# Mutations in a minibinder against a Burkholderiaceae SCP domain-containing protein

The target was an SCP domain-containing protein from Burkholderiaceae.

Target sequence: MANTPASLVPIAAVPVTYSPVGDVAIDSIGFLNALRQTIGLRVLPQNTAIARAAQNHADYMVANGVNGHYEIAGKPGFTGIDPQSRIAALYPSGFTGEVNIVLSVSGPSASNGIDSLLPIHTLIDAPFHRIVMLSDFGATGVAVDTNFVPGAVSWAEALNIDFADNAKTLGSNHLVAYPYDGQTGTSTTWVANENPNPLNDVPQFIGANVGYPVTLQGASTDKLSIRSFLITSQGTNVPCQLVDPDTASIGAELHGAAVCTPLHPLQAGAPYTATVNGIRNGQPFTINWSWTTAS

Starting binder sequence: MKRRKRRIRLIKRRLRATLRQILQLADEHPELKKKLGKQIKKAVKLMENLKEEEFEELKDMLKDIIKEFVANGVKFIFKSAYFYTRGD

Predicted structure:
């Protein structure tokens, strides 16, 4: 079998452009769809039933002071044990995703994301969250809930985004990368906190300020296995921690996707190239692309 | 059956990640580390051999610790991602 070149989805626009309106829910989906369009992915239509499922869980998390994806029957606001059950109850689908970010702070400055884009940027920076949001879903729904009790010491703010259906629009010869090819102004660092986490096999780095994670994904139903994921800059190798679907500790939480996380911050204003060799649905592939970090 | 085993594993990972964040923030806030030291030590011990029936007990202990940190101006950020297909 010859080493068949893969290609990235053709980029439809150069920089991501989105003008926020100051509403976290609107701006989160607006920015995500602007990014998806920029990298050649379909824009996700919003669906009111999926948004209702997303709202139900956002409300559950705030009401119960919890995070994550699972609910307990009998607790206030229970609508289903997991995202699949909650979404399917309102929008039947066997193909679902959920990402959320929950902020606990003191006082009414919980929306310190007065920058309405900060939550979605934070989710995209996190590679397992990024992979879900850049997957070939058919529709989405977004919700926000906050708990502002005058006189209370602590406040919670939750952004919850649900996804449903397999659109099956990503071709077998296309892969999706982030940072995307030709991207400029990318971050050099990432505070390595998310669940699931790409650094489970190097736990001394979890919570540290590491390099900005690099992801590559095909269709979520693809069988993807990475043989080599090299990041280089100006002739120098950049060590990164690779996880793919075959990684025993965490690969089951990856769906047609791989992450290589640089273990140390990248240099500012510097070019980076990823060169990846792997097997996609039994077919060998080789792909490379480049991006430039912010000054 | 398969979904239940995944749920147990993912809840346990989330509890461990929450405790890890607490430990890291405690290192950054010595006075809180001193004040909450016994509660944090109990949570660490419970996590070491955590059983499913102890999930709620540990969750409640972590919530109490988080409440004290938040009351003293420390911010917590939690991010969770989930993907499901019928073949998972």

Every structure and binding outcome described here was computed, and none was measured.

Mutant 1. Had the A81Q mutation been made in the starting binder, binding would probably have been severely compromised. A81 sat in the binder's strand, where its methyl group rested against target F128 and H129 and its backbone hydrogen-bonded to target H69, H129 and N195. The mutant could not be placed on the target reliably, so there were no new contacts to compare. A likely explanation was that this snug site had no room for a longer, polar side chain unless the backbone moved away from its partners. The starting design remained the parent.

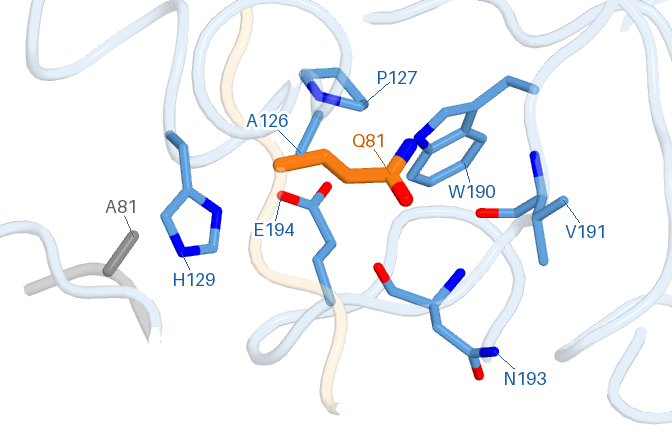
Binder A81Q laid onto the parent's pose near target A126, H129, N193 and E194, with the old side chain in gray, the new one in orange and target residues in blue. In every panel, a dashed line is a polar contact in that particular model; the text counts only contacts that most of the models share.

Mutant 2. In the R86D mutant, predicted recognition of the target was far better. This position lay in the binder loop just after the strand. Both arginine and aspartate made a backbone hydrogen bond with target G94, but aspartate also packed against it. Elsewhere, binder R3 gained contact with target Q84, and binder K79 lost contact with target A126. These small shifts hardly explained so large a gain. A shorter side chain, or less positive charge on a very basic binder, may have helped. R86D was carried forward in the new parent.

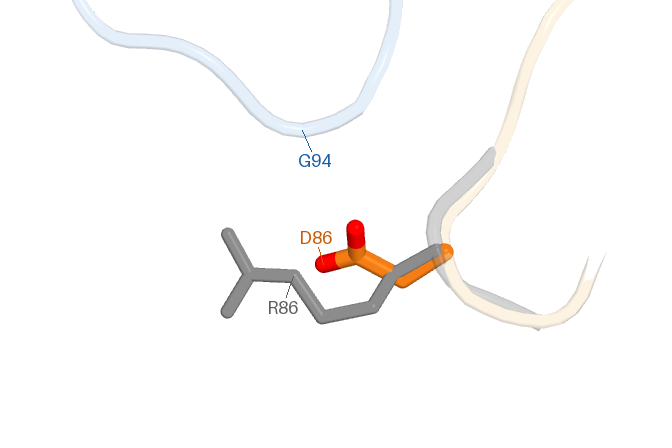
Binder R86D beside target G94.

Mutant 3. For F76Y, predicted binding was far lower than the parent's. F76, at the start of the binder's strand, paired through its backbone with target S104. Tyrosine kept that pairing and added a hydrogen bond to target N67, while other contacts appeared, including a salt bridge from binder R13 to target E253. The added contacts did not account for the decline. One possibility was that the new hydroxyl interfered with binder R14, which already hydrogen-bonded to target N67. The mutation was dropped.

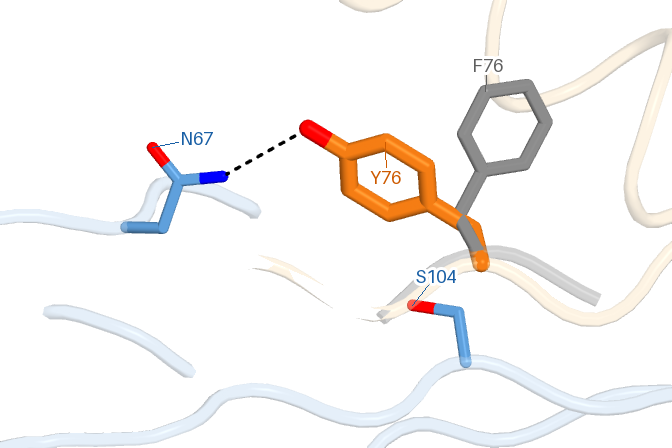
Binder F76Y with target N67 and S104.

Mutant 4. Had I77A been introduced, binding would probably have been greatly weakened. In the parent, this strand isoleucine packed against target I101 and L103, hydrophobic side chains on the same face of a target strand. Alanine only grazed those residues and V102 between them. The methyl group was presumably too short to bury that greasy surface, and a regained contact between binder K79 and target A126 did not compensate. The parent kept I77.

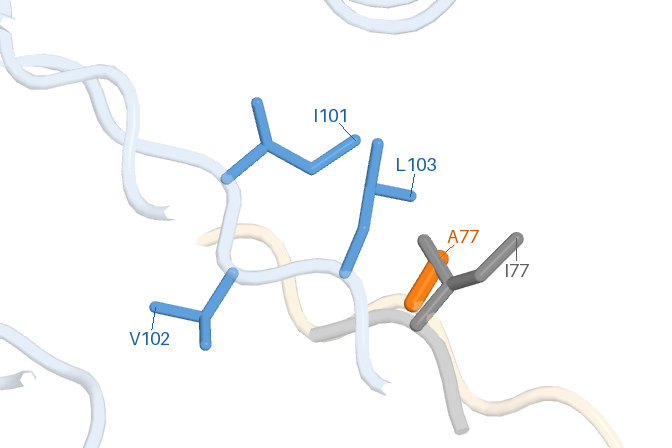
Binder I77A with target I101, V102 and L103.

Mutant 5. In the K79L mutant, modelled recognition of the target was intact. The lysine, in the binder's strand, lay against target I101, T122, L123, H129 and E194 and hydrogen-bonded to the backbone of target N193. Leucine gave up that bond but preserved the packing and the backbone pairing with target N195. This suggested that lysine served largely through the hydrocarbon part of its side chain, which leucine could replace. With no advantage to the swap, K79 stayed.

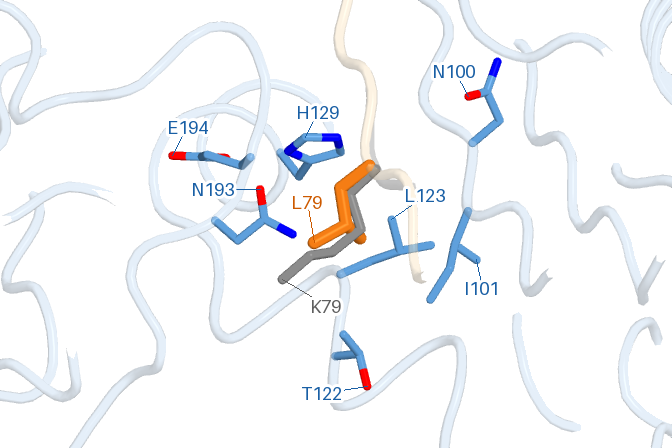
Binder K79L among target I101, T122, L123, H129, N193 and E194.

Mutant 6. For K79Y, computed binding was lower. Tyrosine retained the lysine's packing partners and also pressed against target A126 and N193. The hydrogen bond to the target N193 backbone disappeared, as did one between binder D88 and target H255. Leucine had lost the N193 bond without penalty, so a more plausible cause was that a broad, rigid ring fitted this site less well than an aliphatic chain. The parent was unchanged.

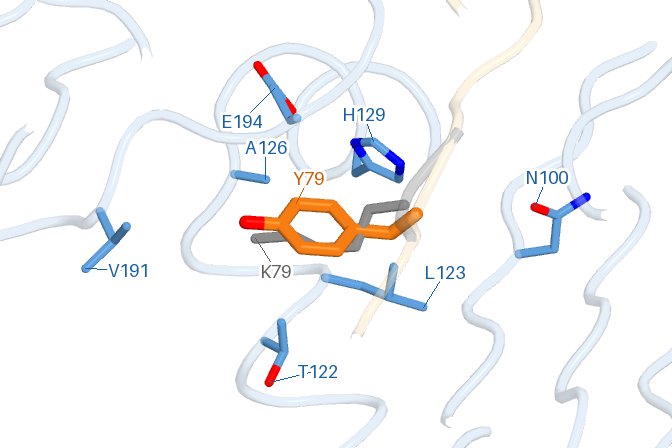
Binder K79Y among target T122, L123, A126, H129 and E194.

Mutant 7. Had D86E been made, binding would probably have been about the same. Glutamate reproduced both the backbone hydrogen bond and the packing that aspartate made with target G94. Because either acid served in this binder loop and arginine had fared much worse, charge seemed to matter more than exact length, although no salt bridge was seen at this position. The parent retained D86.

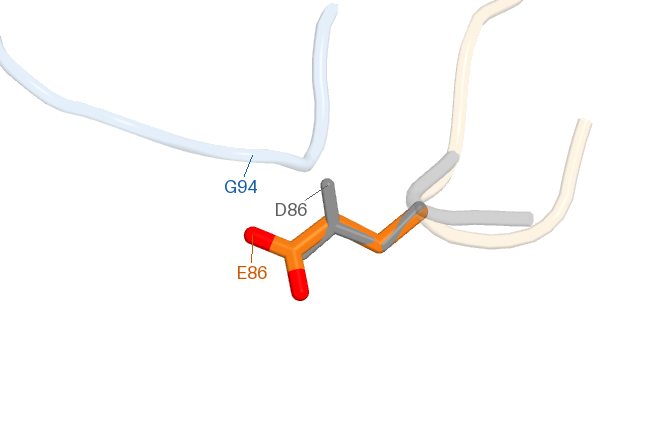
Binder D86E beside target G94.

Mutant 8. In the Y82N mutant, predicted recognition was far poorer. The tyrosine of the binder's strand had spread across target H69, P83, G97 and E98. Asparagine kept the backbone pairing with target E98, still touched H69 and P83, and formed hydrogen bonds with target H69 and Y70. It no longer packed against target G97 or E98, and the bond from binder D88 to target H255 was lost. In this parent, the new polar contacts may not have repaid the cost of burying an amide where the ring had been. The mutation was not kept.

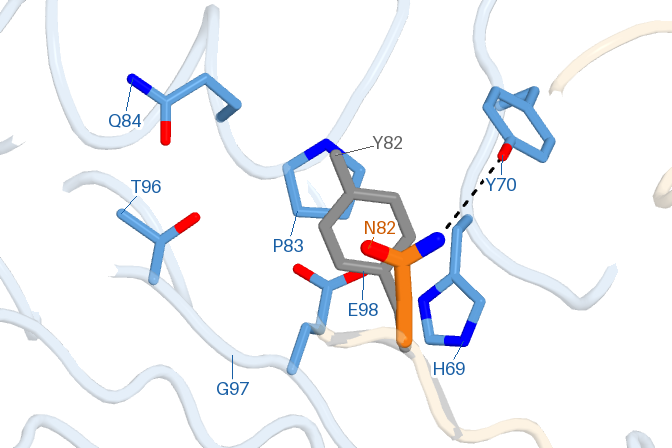
Binder Y82N with target H69, Y70, P83, G97 and E98.

Mutant 9. For R14E, predicted binding was higher. The arginine, on the binder's first helix, had leaned on target N67 and hydrogen-bonded to its side chain and backbone. Glutamate instead lay against target G68 and Y70 and hydrogen-bonded to the backbone of target H69. Along the same helix, binder R7 and R13 gained salt bridges with target D82 and E253, respectively, while binder R7 and L10 loosened from target Y70 and binder R3 from target Q84. A carboxylate accepts hydrogen bonds well, and it may have suited this target loop while letting the helix settle toward its acidic partners. R14E joined R86D in the new parent.

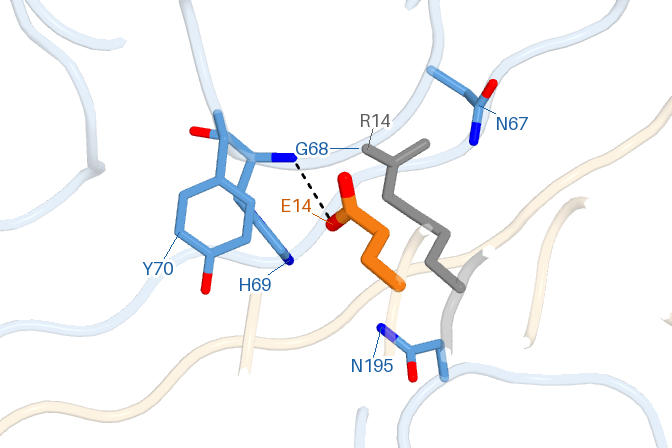
Binder R14E with target N67, G68, H69 and Y70.

Mutant 10. Had I11W been added to this parent, binding would probably have been little affected. The isoleucine on the binder's first helix touched target Y70, and tryptophan extended that contact to target I72 and I81. Other contacts were traded, with binder R7 returning to target Y70 and binder K59 losing its hydrogen bond to that residue's backbone. There was apparently room for a large ring, but covering more surface brought no net benefit. I11 was retained.

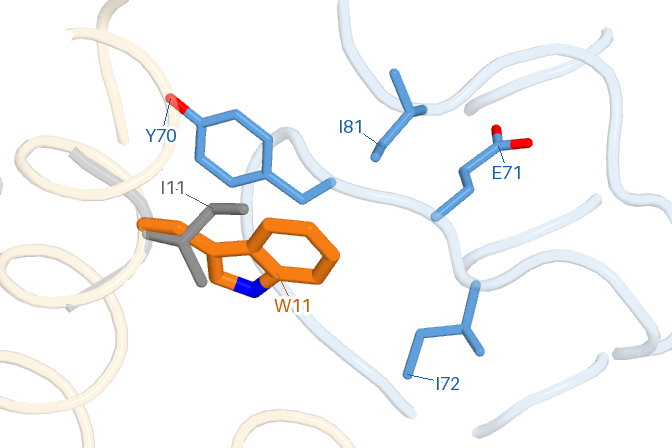
Binder I11W with target Y70, I72 and I81.

Mutant 11. In the F76Y mutant of the parent that now carried E14, computed recognition was intact. Binder F76 here rested against target N67. Tyrosine kept that contact and the backbone pairing with target S104, and added a hydrogen bond to N67 and packing against S104. The same mutation had been very costly in mutant 3, whose parent differed only in having R14. That contrast fitted the idea that binder R14 and Y76 competed around target N67, though it did not prove it. The parent kept F76.

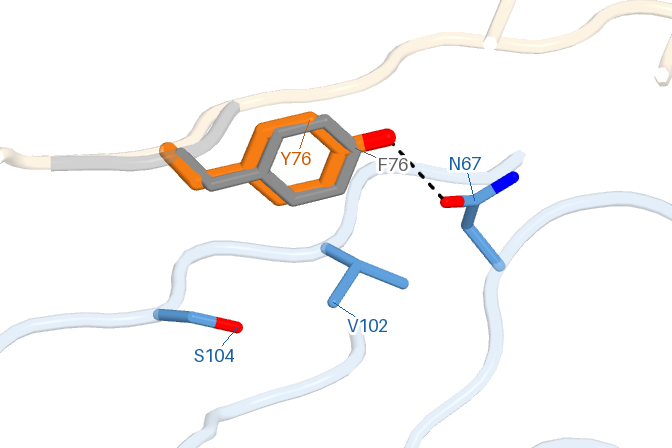
Binder F76Y with target N67, V102 and S104.

Mutant 12. For Y82S, predicted binding held steady. In this parent, binder Y82 contacted target H69, Y70, P83, Q84, G97 and E98 and hydrogen-bonded to the Q84 backbone. Serine kept only the packing with H69 and the backbone pairing with E98, and binder A81 lost contact with target F128. The contacts did not explain why so much could be shed. The ring was evidently dispensable here, so the earlier decline with Y82N may have reflected asparagine itself or the R14 background, which these mutants could not distinguish. Y82 stayed.

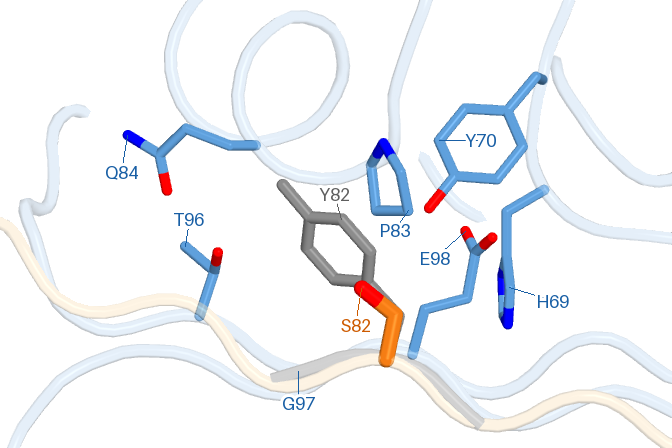
Binder Y82S with target H69, Y70, P83, Q84, G97 and E98.

Mutant 13. Had D88E been made, binding would probably have been essentially untouched. The aspartate at the binder's C terminus only brushed target H255 in this parent, and glutamate found no consistent partner. The chain end probably contributed too little for the extra length to matter. The mutation was not carried forward.

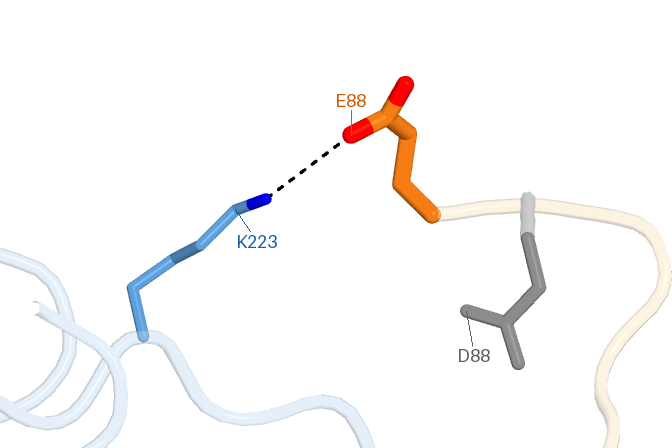
Binder D88E near target K223, with the parent laid onto the mutant's pose.

Mutant 14. In the L10A mutant, modelled recognition was preserved. The leucine on the binder's first helix made only glancing contact with target Y70 and E253. Alanine packed against target Y70, as did binder R7 in this mutant. Unlike binder I77, this leucine seemed to bury little target surface, so trimming it cost little. The parent kept L10.

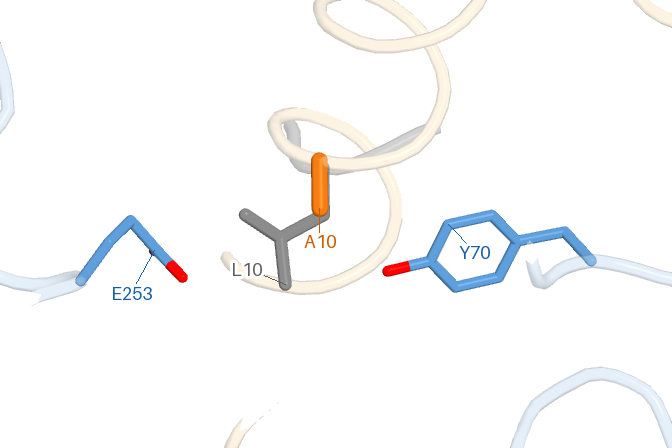
Binder L10A with target Y70 and E253.

Mutant 15. For R3E, expected binding was about level with the parent's. Near the start of the binder's first helix, R3 only skimmed target D82, Q84 and S85, and glutamate made no lasting contact. R3 had formed a salt bridge with target D82 in the starting design, but binder R7 now filled that role, which probably explained why reversing the charge was tolerated. The mutation was not kept.

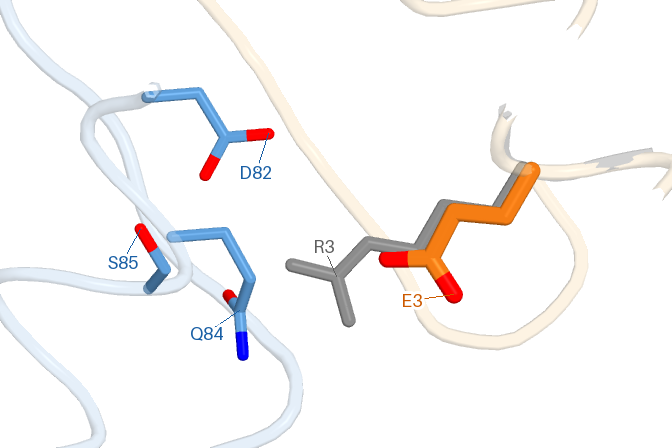
Binder R3E with target D82, Q84 and S85.

The best design overall was mutant 9, which carried R14E and R86D. It was predicted to bind far better than the starting design, and its interface was modelled with confidence.

Final binder sequence: MKRRKRRIRLIKRELRATLRQILQLADEHPELKKKLGKQIKKAVKLMENLKEEEFEELKDMLKDIIKEFVANGVKFIFKSAYFYTDGD

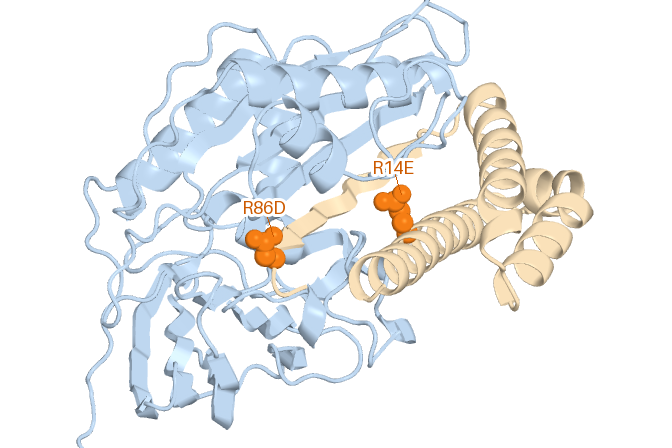
The whole final complex, with the target in pale blue, the binder in pale orange and the mutated binder side chains E14 and D86 as orange spheres.

Taken together, the predictions favored a binder whose strand, from F76 to T85, lay along the target strand from F95 to S104 and paired with it through the backbone. They favored a substantial hydrophobic side chain at binder position 77, a lysine or leucine at 79, and a small residue, alanine, at 81. Binder S80 hydrogen-bonded to target H69 and H129, and binder F83 nestled against target F95, V132 and F137, though neither was varied. Beyond the strand, the predictions preferred an acidic residue at binder position 86 and glutamate at 14, with binder R7 and R13 facing target D82 and E253.

The choices to avoid in the binder, by the same predictions, were arginine at 14 or 86, alanine at 77, tyrosine at 79 and glutamine at 81. Tyrosine at 76 was disfavored only alongside R14, and asparagine at 82 was disfavored in the one background tried, although serine was tolerated there later. Binder positions 3, 10, 11 and 88 accepted their substitutions with no clear change in predicted binding.